# Fitting a minibinder to an IrrE N-terminal-like domain

The starting design is a 77-residue minibinder of strands and two helices, and it has no reliably predicted position on its target. That target is an IrrE N-terminal-like domain-containing protein from Commensalibacter communis, possibly represented here by a single domain.

Target sequence: MYSDRSITDNEHSVVFINKNLYGNAEDIVTALAHELGHIFHPTKSRRDVFNGEAYATINNIKIINEINKTGCYKIGVTAGKKTAVLYSQAYDKMLKTGNILQALKTIGHVYKCYETTNMGISYAEYYHADTSDCKK

Starting binder: MKVDLELKIERTDDGKSIRLINLDTGESVEFKISLENAKEDFLEAAEEILEAVETDPKFSNADKSIYEALVLVKKAL

Folding the sequences together gives this model.
Amino acid sequence: MYSDRSITDNEHSVVFINKNLYGNAEDIVTALAHELGHIFHPTKSRRDVFNGEAYATINNIKIINEINKTGCYKIGVTAGKKTAVLYSQAYDKMLKTGNILQALKTIGHVYKCYETTNMGISYAEYYHADTSDCKK
Amino acid sequence: MKVDLELKIERTDDGKSIRLINLDTGESVEFKISLENAKEDFLEAAEEILEAVETDPKFSNADKSIYEALVLVKKAL
Repeated sequence: MYSDRSITDNEHSVVFINKNLYGNAEDIVTALAHELGHIFHPTKSRRDVFNGEAYATINNIKIINEINKTGCYKIGVTAGKKTAVLYSQAYDKMLKTGNILQALKTIGHVYKCYETTNMGISYAEYYHADTSDCKK
Repeated sequence: MKVDLELKIERTDDGKSIRLINLDTGESVEFKISLENAKEDFLEAAEEILEAVETDPKFSNADKSIYEALVLVKKAL
């Protein structure tokens, strides 16, 4: 059975490293940084899944920013190209304002509406979430 | 299969341990954690995982990119 990228709340605290990442320490780093967020802040219910992914994304960005400060690495957040920009913007705003709750809401909404599974559908569709607040 | 994993890190069902699993061999190393101190417990476990990856022949085949990744993440936490 294939495992996608992260585990649902019923299976939280599990990290899978895909074999296609072998020889790619930077790709393993960003995957670990995301999934450790689920270990550090486990989500208990399906309705909290997007908040849990937002925490994992914040943890991802925090760790890769620390590593990238050395100047030796250019590690990206575990995300699609367009969503990665939006997550980084929300993170930077959080650092400036101190408002983690707003960052969680913003990142969770981006993840819900615009991030896709490896099957090419949105996470809103995958979890059968309400999409009325998702813009094209 | 693009979702076959070499290395799995999981928290045990009771929430009290982190397990590092070599998915090619099924061998694992397990470290106690508490929910309140999960980061510190992971840092201590990461030291033991890094030593095992460096010295255990069964980890050597997967080893350099995973070892480098664990070192970087541990330092950033």

All structures and outcomes are computed, with a model's rating of the interface standing in for measured binding. Each step mutates the baseline, meaning the best design so far.

## The binder's N terminus and helices

Step 1, Lys2Gly in the binder's N-terminal loop, leaves the ranking about the same. A long, charged side chain is removed, and the binder's position remains unresolved.

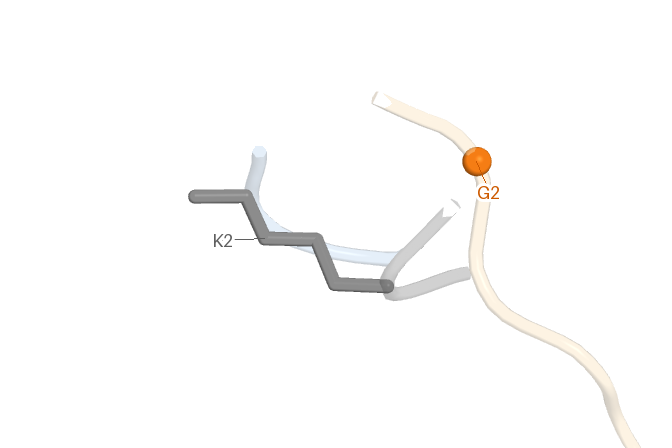
Lys2Gly, with the old binder laid onto the new pose, the old side chain gray and the new one orange; target residues, blue in close-ups, are too distant to appear. Each close-up shows one of several predicted models, with close polar atoms joined by dashes; the text follows the consensus of the predictions, so the two can differ.

Step 2, Ala38Tyr in the first helix, ranks worse. A methyl group becomes a large aromatic ring, but neither version docks clearly enough for contacts to explain the loss.

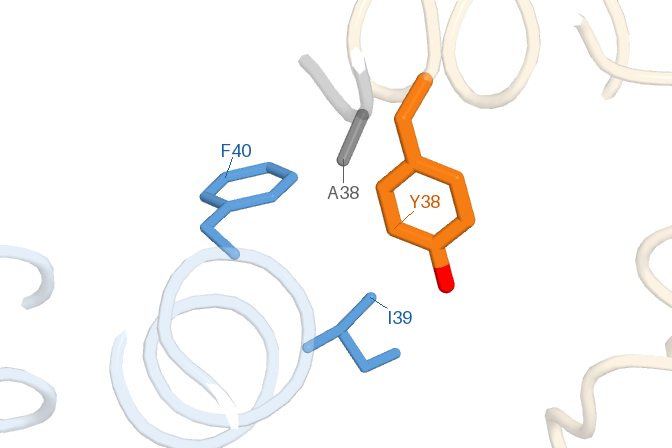
Ala38Tyr, with target Ile39 and Phe40.

In step 3, Leu70Tyr in the second helix is predicted to diminish binding. Placement stays uncertain, so a poor fit for the larger, more polar side chain is only a possibility.

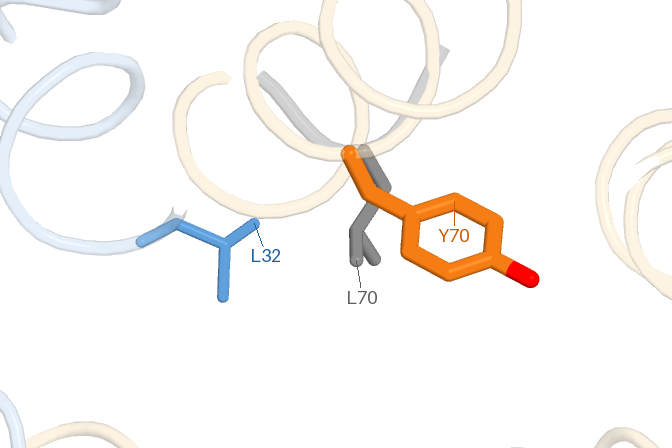
Leu70Tyr, with target Leu32.

Step 4, Lys2Leu, is about level with the baseline, again without a settled pose. Lysine, glycine and leucine fare alike, suggesting that this loop position matters little at this stage.

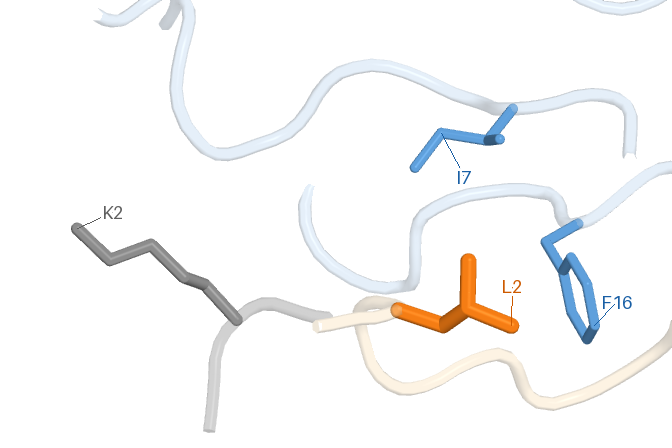
Lys2Leu, with the old binder laid onto the new pose and target Ile7 and Phe16 drawn.

Val73Phe, in the second helix, makes step 5 inferior by the score. The ring adds hydrophobic bulk, but there is no dependable pose to show why it hurts.

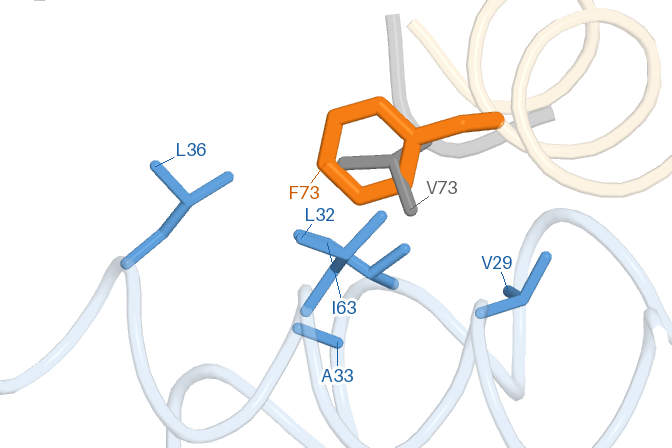
Val73Phe, with target Val29, Leu32, Ala33, Leu36 and Ile63.

Step 6, Phe42Tyr in the first helix, ranks worse. The only addition is a hydroxyl, which can be costly to bury, although the uncertain docking leaves that a guess.

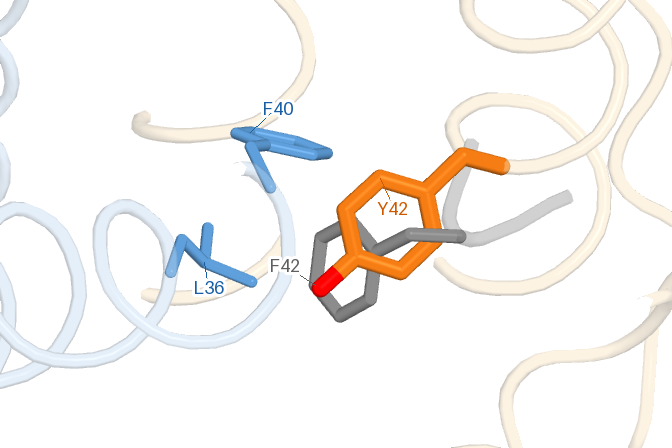
Phe42Tyr, with target Leu36 and Phe40.

## The first strand and its surroundings

Step 7 combines Leu5Phe and Ile9Arg in the first strand and makes no appreciable difference. With an added ring and a positive charge, the binder still finds no definite seat.

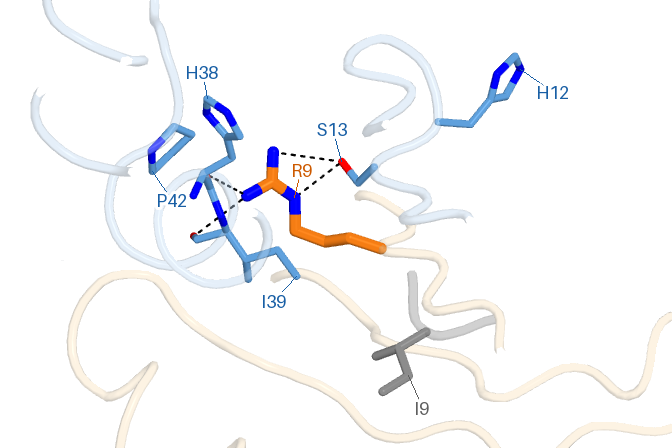
Ile9Arg, with the old binder laid onto the new pose and target His12, Ser13, His38, Ile39 and Pro42 drawn.

Step 8, Val53Ile in the first helix, is predicted to boost binding and becomes the baseline. A credible pose now emerges, yet Ile53 makes no consistent contact with the target. Its extra carbon may improve packing within the binder, but the interface offers no direct explanation.

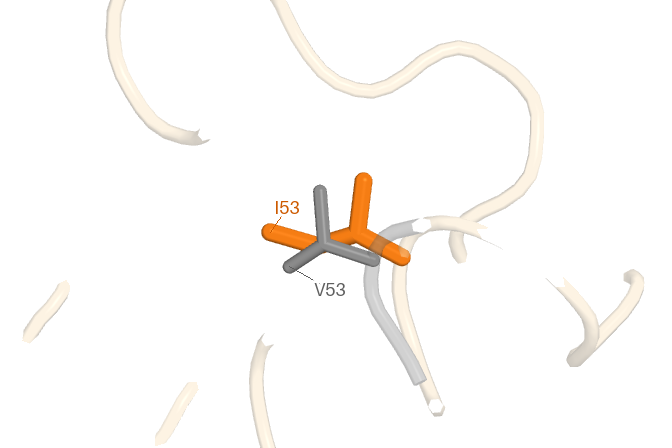
Val53Ile, with no target residue near enough to draw.

Step 9 pairs Glu10Gln in the first strand with Asp63Val in a loop, and ranks far worse. In the baseline, Glu10 grazes target His12 and Ser13, while Asp63 rests against target Tyr22. With both carboxylates gone, the pose becomes uncertain, and either mutation could be responsible.

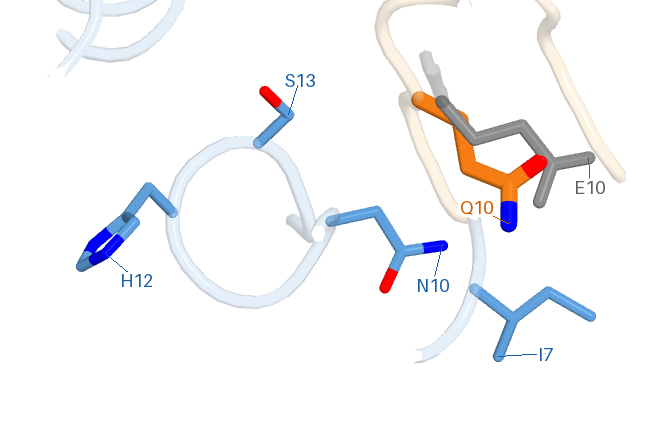
Glu10Gln, with target Ile7, Asn10, His12 and Ser13.

In step 10, Leu7Tyr in the first strand is inferior by the score. The leucine makes light contact with a hydrophobic patch of target Val15, Phe16, Ile17 and Leu32. With tyrosine the binder loses its defined position, perhaps because a broad ring with a polar tip suits that patch poorly.

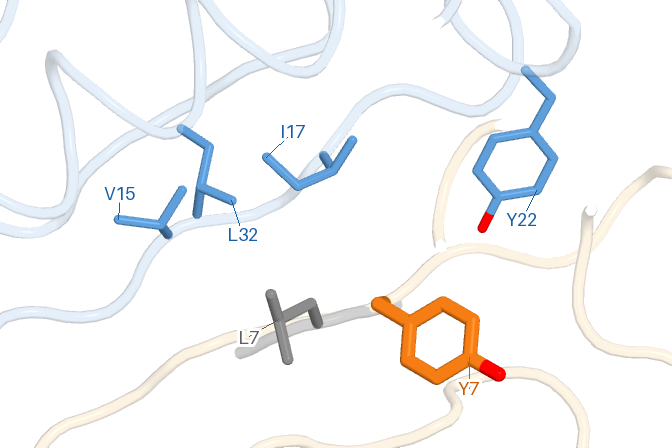
Leu7Tyr, with target Val15, Ile17, Tyr22 and Leu32.

Step 11 reverses two charges on the first strand, Lys8Asp and Glu10Lys, and ranks far better. Both mutations enter the baseline. Where Lys8 lies against target Val14, Asp8 lies against target Phe16. Position 10 remains peripheral, brushing target His12, Ser13 and now Val14.

Elsewhere, binder Asp63 leaves target Tyr22, and binder Ser65 loses its contact with target Gly23, including a hydrogen bond to that backbone. The gain may therefore reflect a better overall seating. This step alone cannot divide the credit between the mutations.

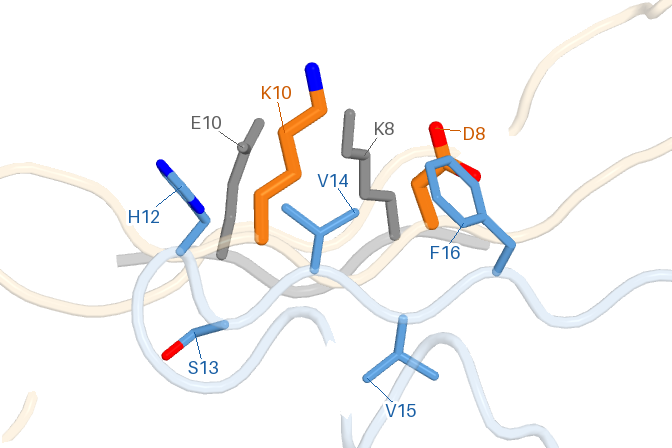
Lys8Asp and Glu10Lys, with target His12 through Phe16.

## The helical face and the strand edge

Step 12, Ser65Ala near the start of the second helix, is predicted to diminish binding sharply. Serine sits against target Asn24 and Ala25, whereas alanine meets target Gly23 and Ala25. Binder Leu7 and Ile18 gain packing against target Ile17 and Ile39, respectively, while binder Ala76 loses target Glu66. The hydroxyl may help seat the helix beside this polar loop, though the contacts do not explain so large a loss.

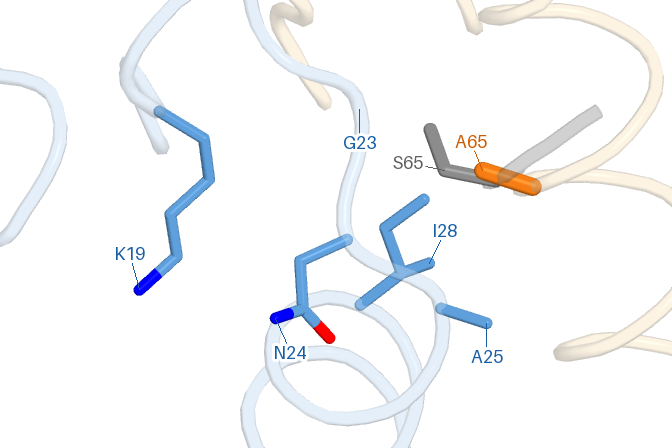
Ser65Ala, with target Lys19, Gly23, Asn24, Ala25 and Ile28.

Leu7Met, on the first strand, ranks worse in step 13. Leu7 shares a backbone hydrogen bond with target Ile17, the kind that joins neighbouring strands in a sheet. Met7 instead leans on Leu32, Glu35 and Ile39 of a target helix. As tyrosine also fares worse here, leucine's shape plausibly helps align the strand.

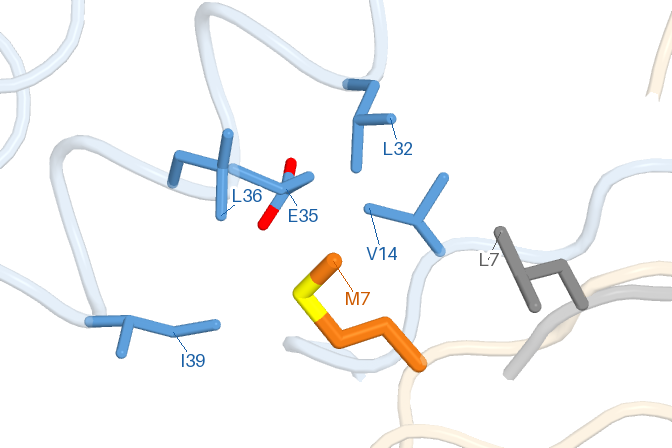
Leu7Met, with the old binder laid onto the new pose and target Val14, Leu32, Glu35, Leu36 and Ile39 drawn.

Step 14, Glu6Val in the first strand with Ala69Ile in the second helix, is far inferior by the score. Glu6 lies against target Phe16 and hydrogen-bonds to target Asn18. Val6 touches target Tyr2 and Phe16, but its side chain cannot make that bond. Ile69 meets the same target residues as alanine, Ile28 and Val29, with much more bulk.

The pose shifts: binder Leu7 and Ile9 form backbone bonds with target Val15 and Ser13, respectively, and binder Leu72 and Val73 lose target Val29. The missing polar bond, a helix wedged away from the target, or both could account for the drop.

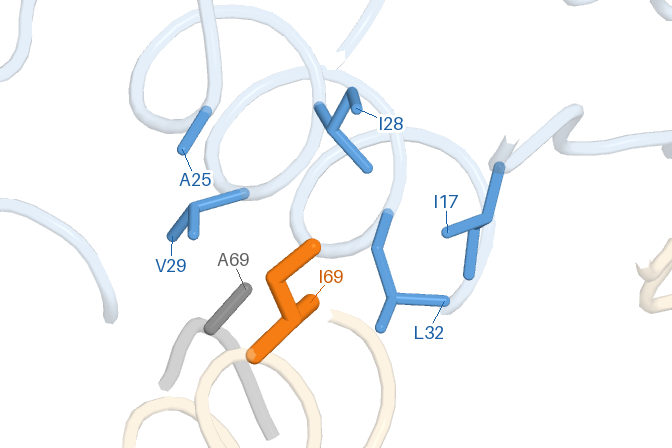
Ala69Ile, with target Ile17, Ala25, Ile28, Val29 and Leu32.

In step 15, Glu6Met in the first strand and Phe42Met in the first helix together rank far worse. They replace the carboxylate that bonds to target Asn18 and the ring that presses on target Leu36, and no trustworthy pose remains. Flexible methionine may be a poor substitute at either site, but the effects cannot be separated.

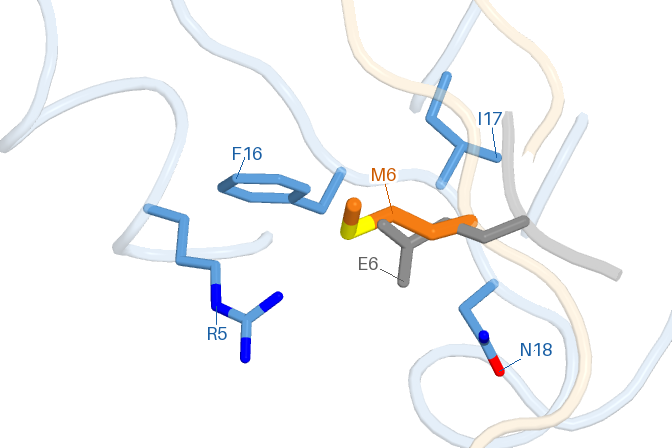
Glu6Met, with the variant laid onto the earlier design's pose and target Arg5, Phe16, Ile17 and Asn18 drawn.

## Alongside target His12 to Phe16

Step 16, Ile9Thr in the first strand with Lys16Ile in the second, ranks about the same and is not kept. Ile9 pairs backbones with target Val15 and touches target Ile39, whereas Thr9 hydrogen-bonds to the backbone of target Ser13. Binder position 16 contacts target Ile39 either way.

The binder shifts, so that its Leu5 and Leu7 pair with target Ile17 and Val15, and its Arg11 leaves target Glu11. The new strand alignment apparently compensates for what is lost.

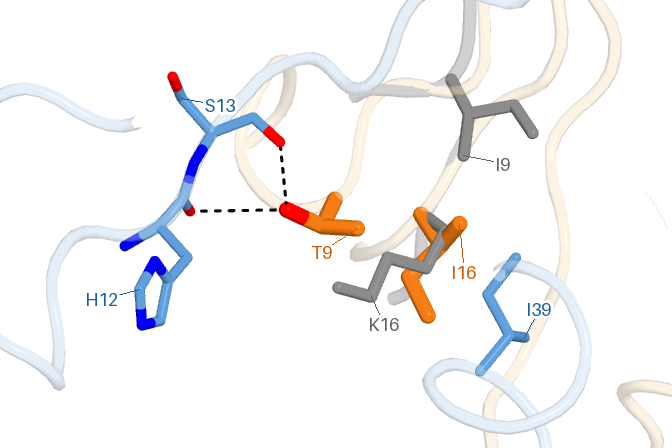
Ile9Thr and Lys16Ile, with the old binder laid onto the new pose and target His12, Ser13 and Ile39 drawn.

Step 17, Lys10Glu, restores the first strand's original residue and is predicted to boost binding, giving a new baseline. Lysine only skims target His12, Ser13 and Val14, while glutamate settles against target His12 and Val14. A carboxylate may be the better neighbour for histidine, although no salt bridge is seen.

This design differs from the step 8 baseline only by Lys8Asp, which points to that mutation as the source of the large gain in step 11.

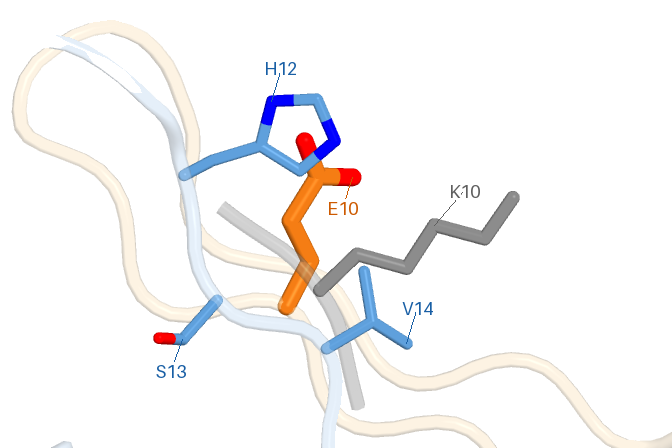
Lys10Glu, with target His12, Ser13 and Val14.

Step 18, Asp8Met on the same strand, leaves predicted binding essentially unchanged, so aspartate stays. Methionine keeps the contact with target Phe16 and adds target Val14. Meanwhile, binder Glu10 loses that valine and binder Arg11 gains packing against target Ser13. Since a neutral residue does as well, the benefit at position 8 probably comes more from removing lysine than from adding an acid.

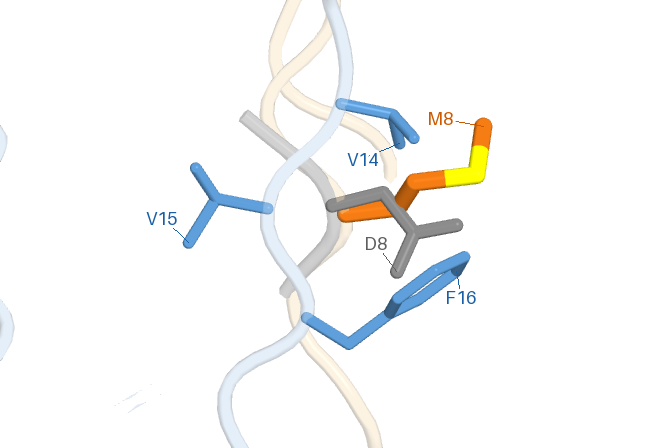
Asp8Met, with target Val14, Val15 and Phe16.

## The whole interface

The best design is that of step 17, which carries Lys8Asp and Val53Ile. It ranks far better than the start, and its interface is predicted with confidence.

Final binder: MKVDLELDIERTDDGKSIRLINLDTGESVEFKISLENAKEDFLEAAEEILEAIETDPKFSNADKSIYEALVLVKKAL

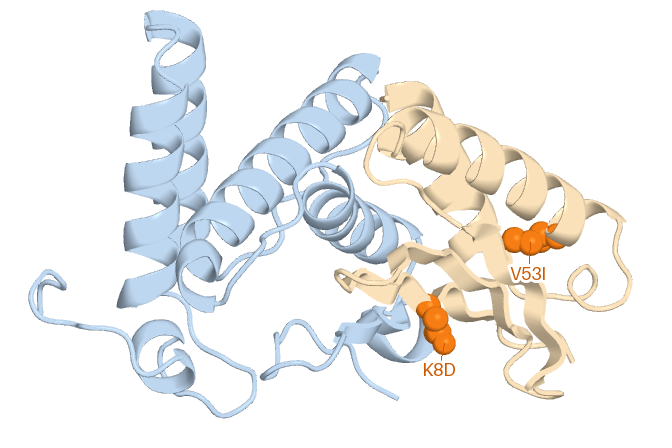
The final complex, with the target pale blue, the binder pale orange and the side chains that differ from the start as orange spheres.

The predictions favor a binder that extends the target's sheet. The backbones of binder Leu7, Ile9 and Arg11 pair with target Ile17, Val15 and Ser13, respectively. Acidic side chains surround this pairing: binder Asp4 and Glu6 hydrogen-bond to target Asn20 and Asn18, binder Asp63 forms a salt bridge with target Lys19, and binder Glu10 rests on target His12 and Val14. Position 8, against target Phe16, accepts aspartate or methionine.

They also favor close hydrophobic packing against the target's helices. Binder Ala38 and Phe42 meet target Phe40 and Leu36. Binder Ala69, Leu72, Val73 and Ala76 together cover target Ile28, Val29, Leu32, Ile63 and Ile67. Serine is strongly preferred to alanine at binder position 65, and isoleucine to valine at 53, outside the interface.

By these predictions, a binder should avoid lysine at 8 or 10 and tyrosine or methionine at 7. Replacing its Glu6, Asp63 or Ala69 is suspect, though each is changed only alongside another mutation. Tyrosine at 38, 42 or 70 and phenylalanine at 73 are also disfavored, on the weaker evidence of designs that lack a settled pose.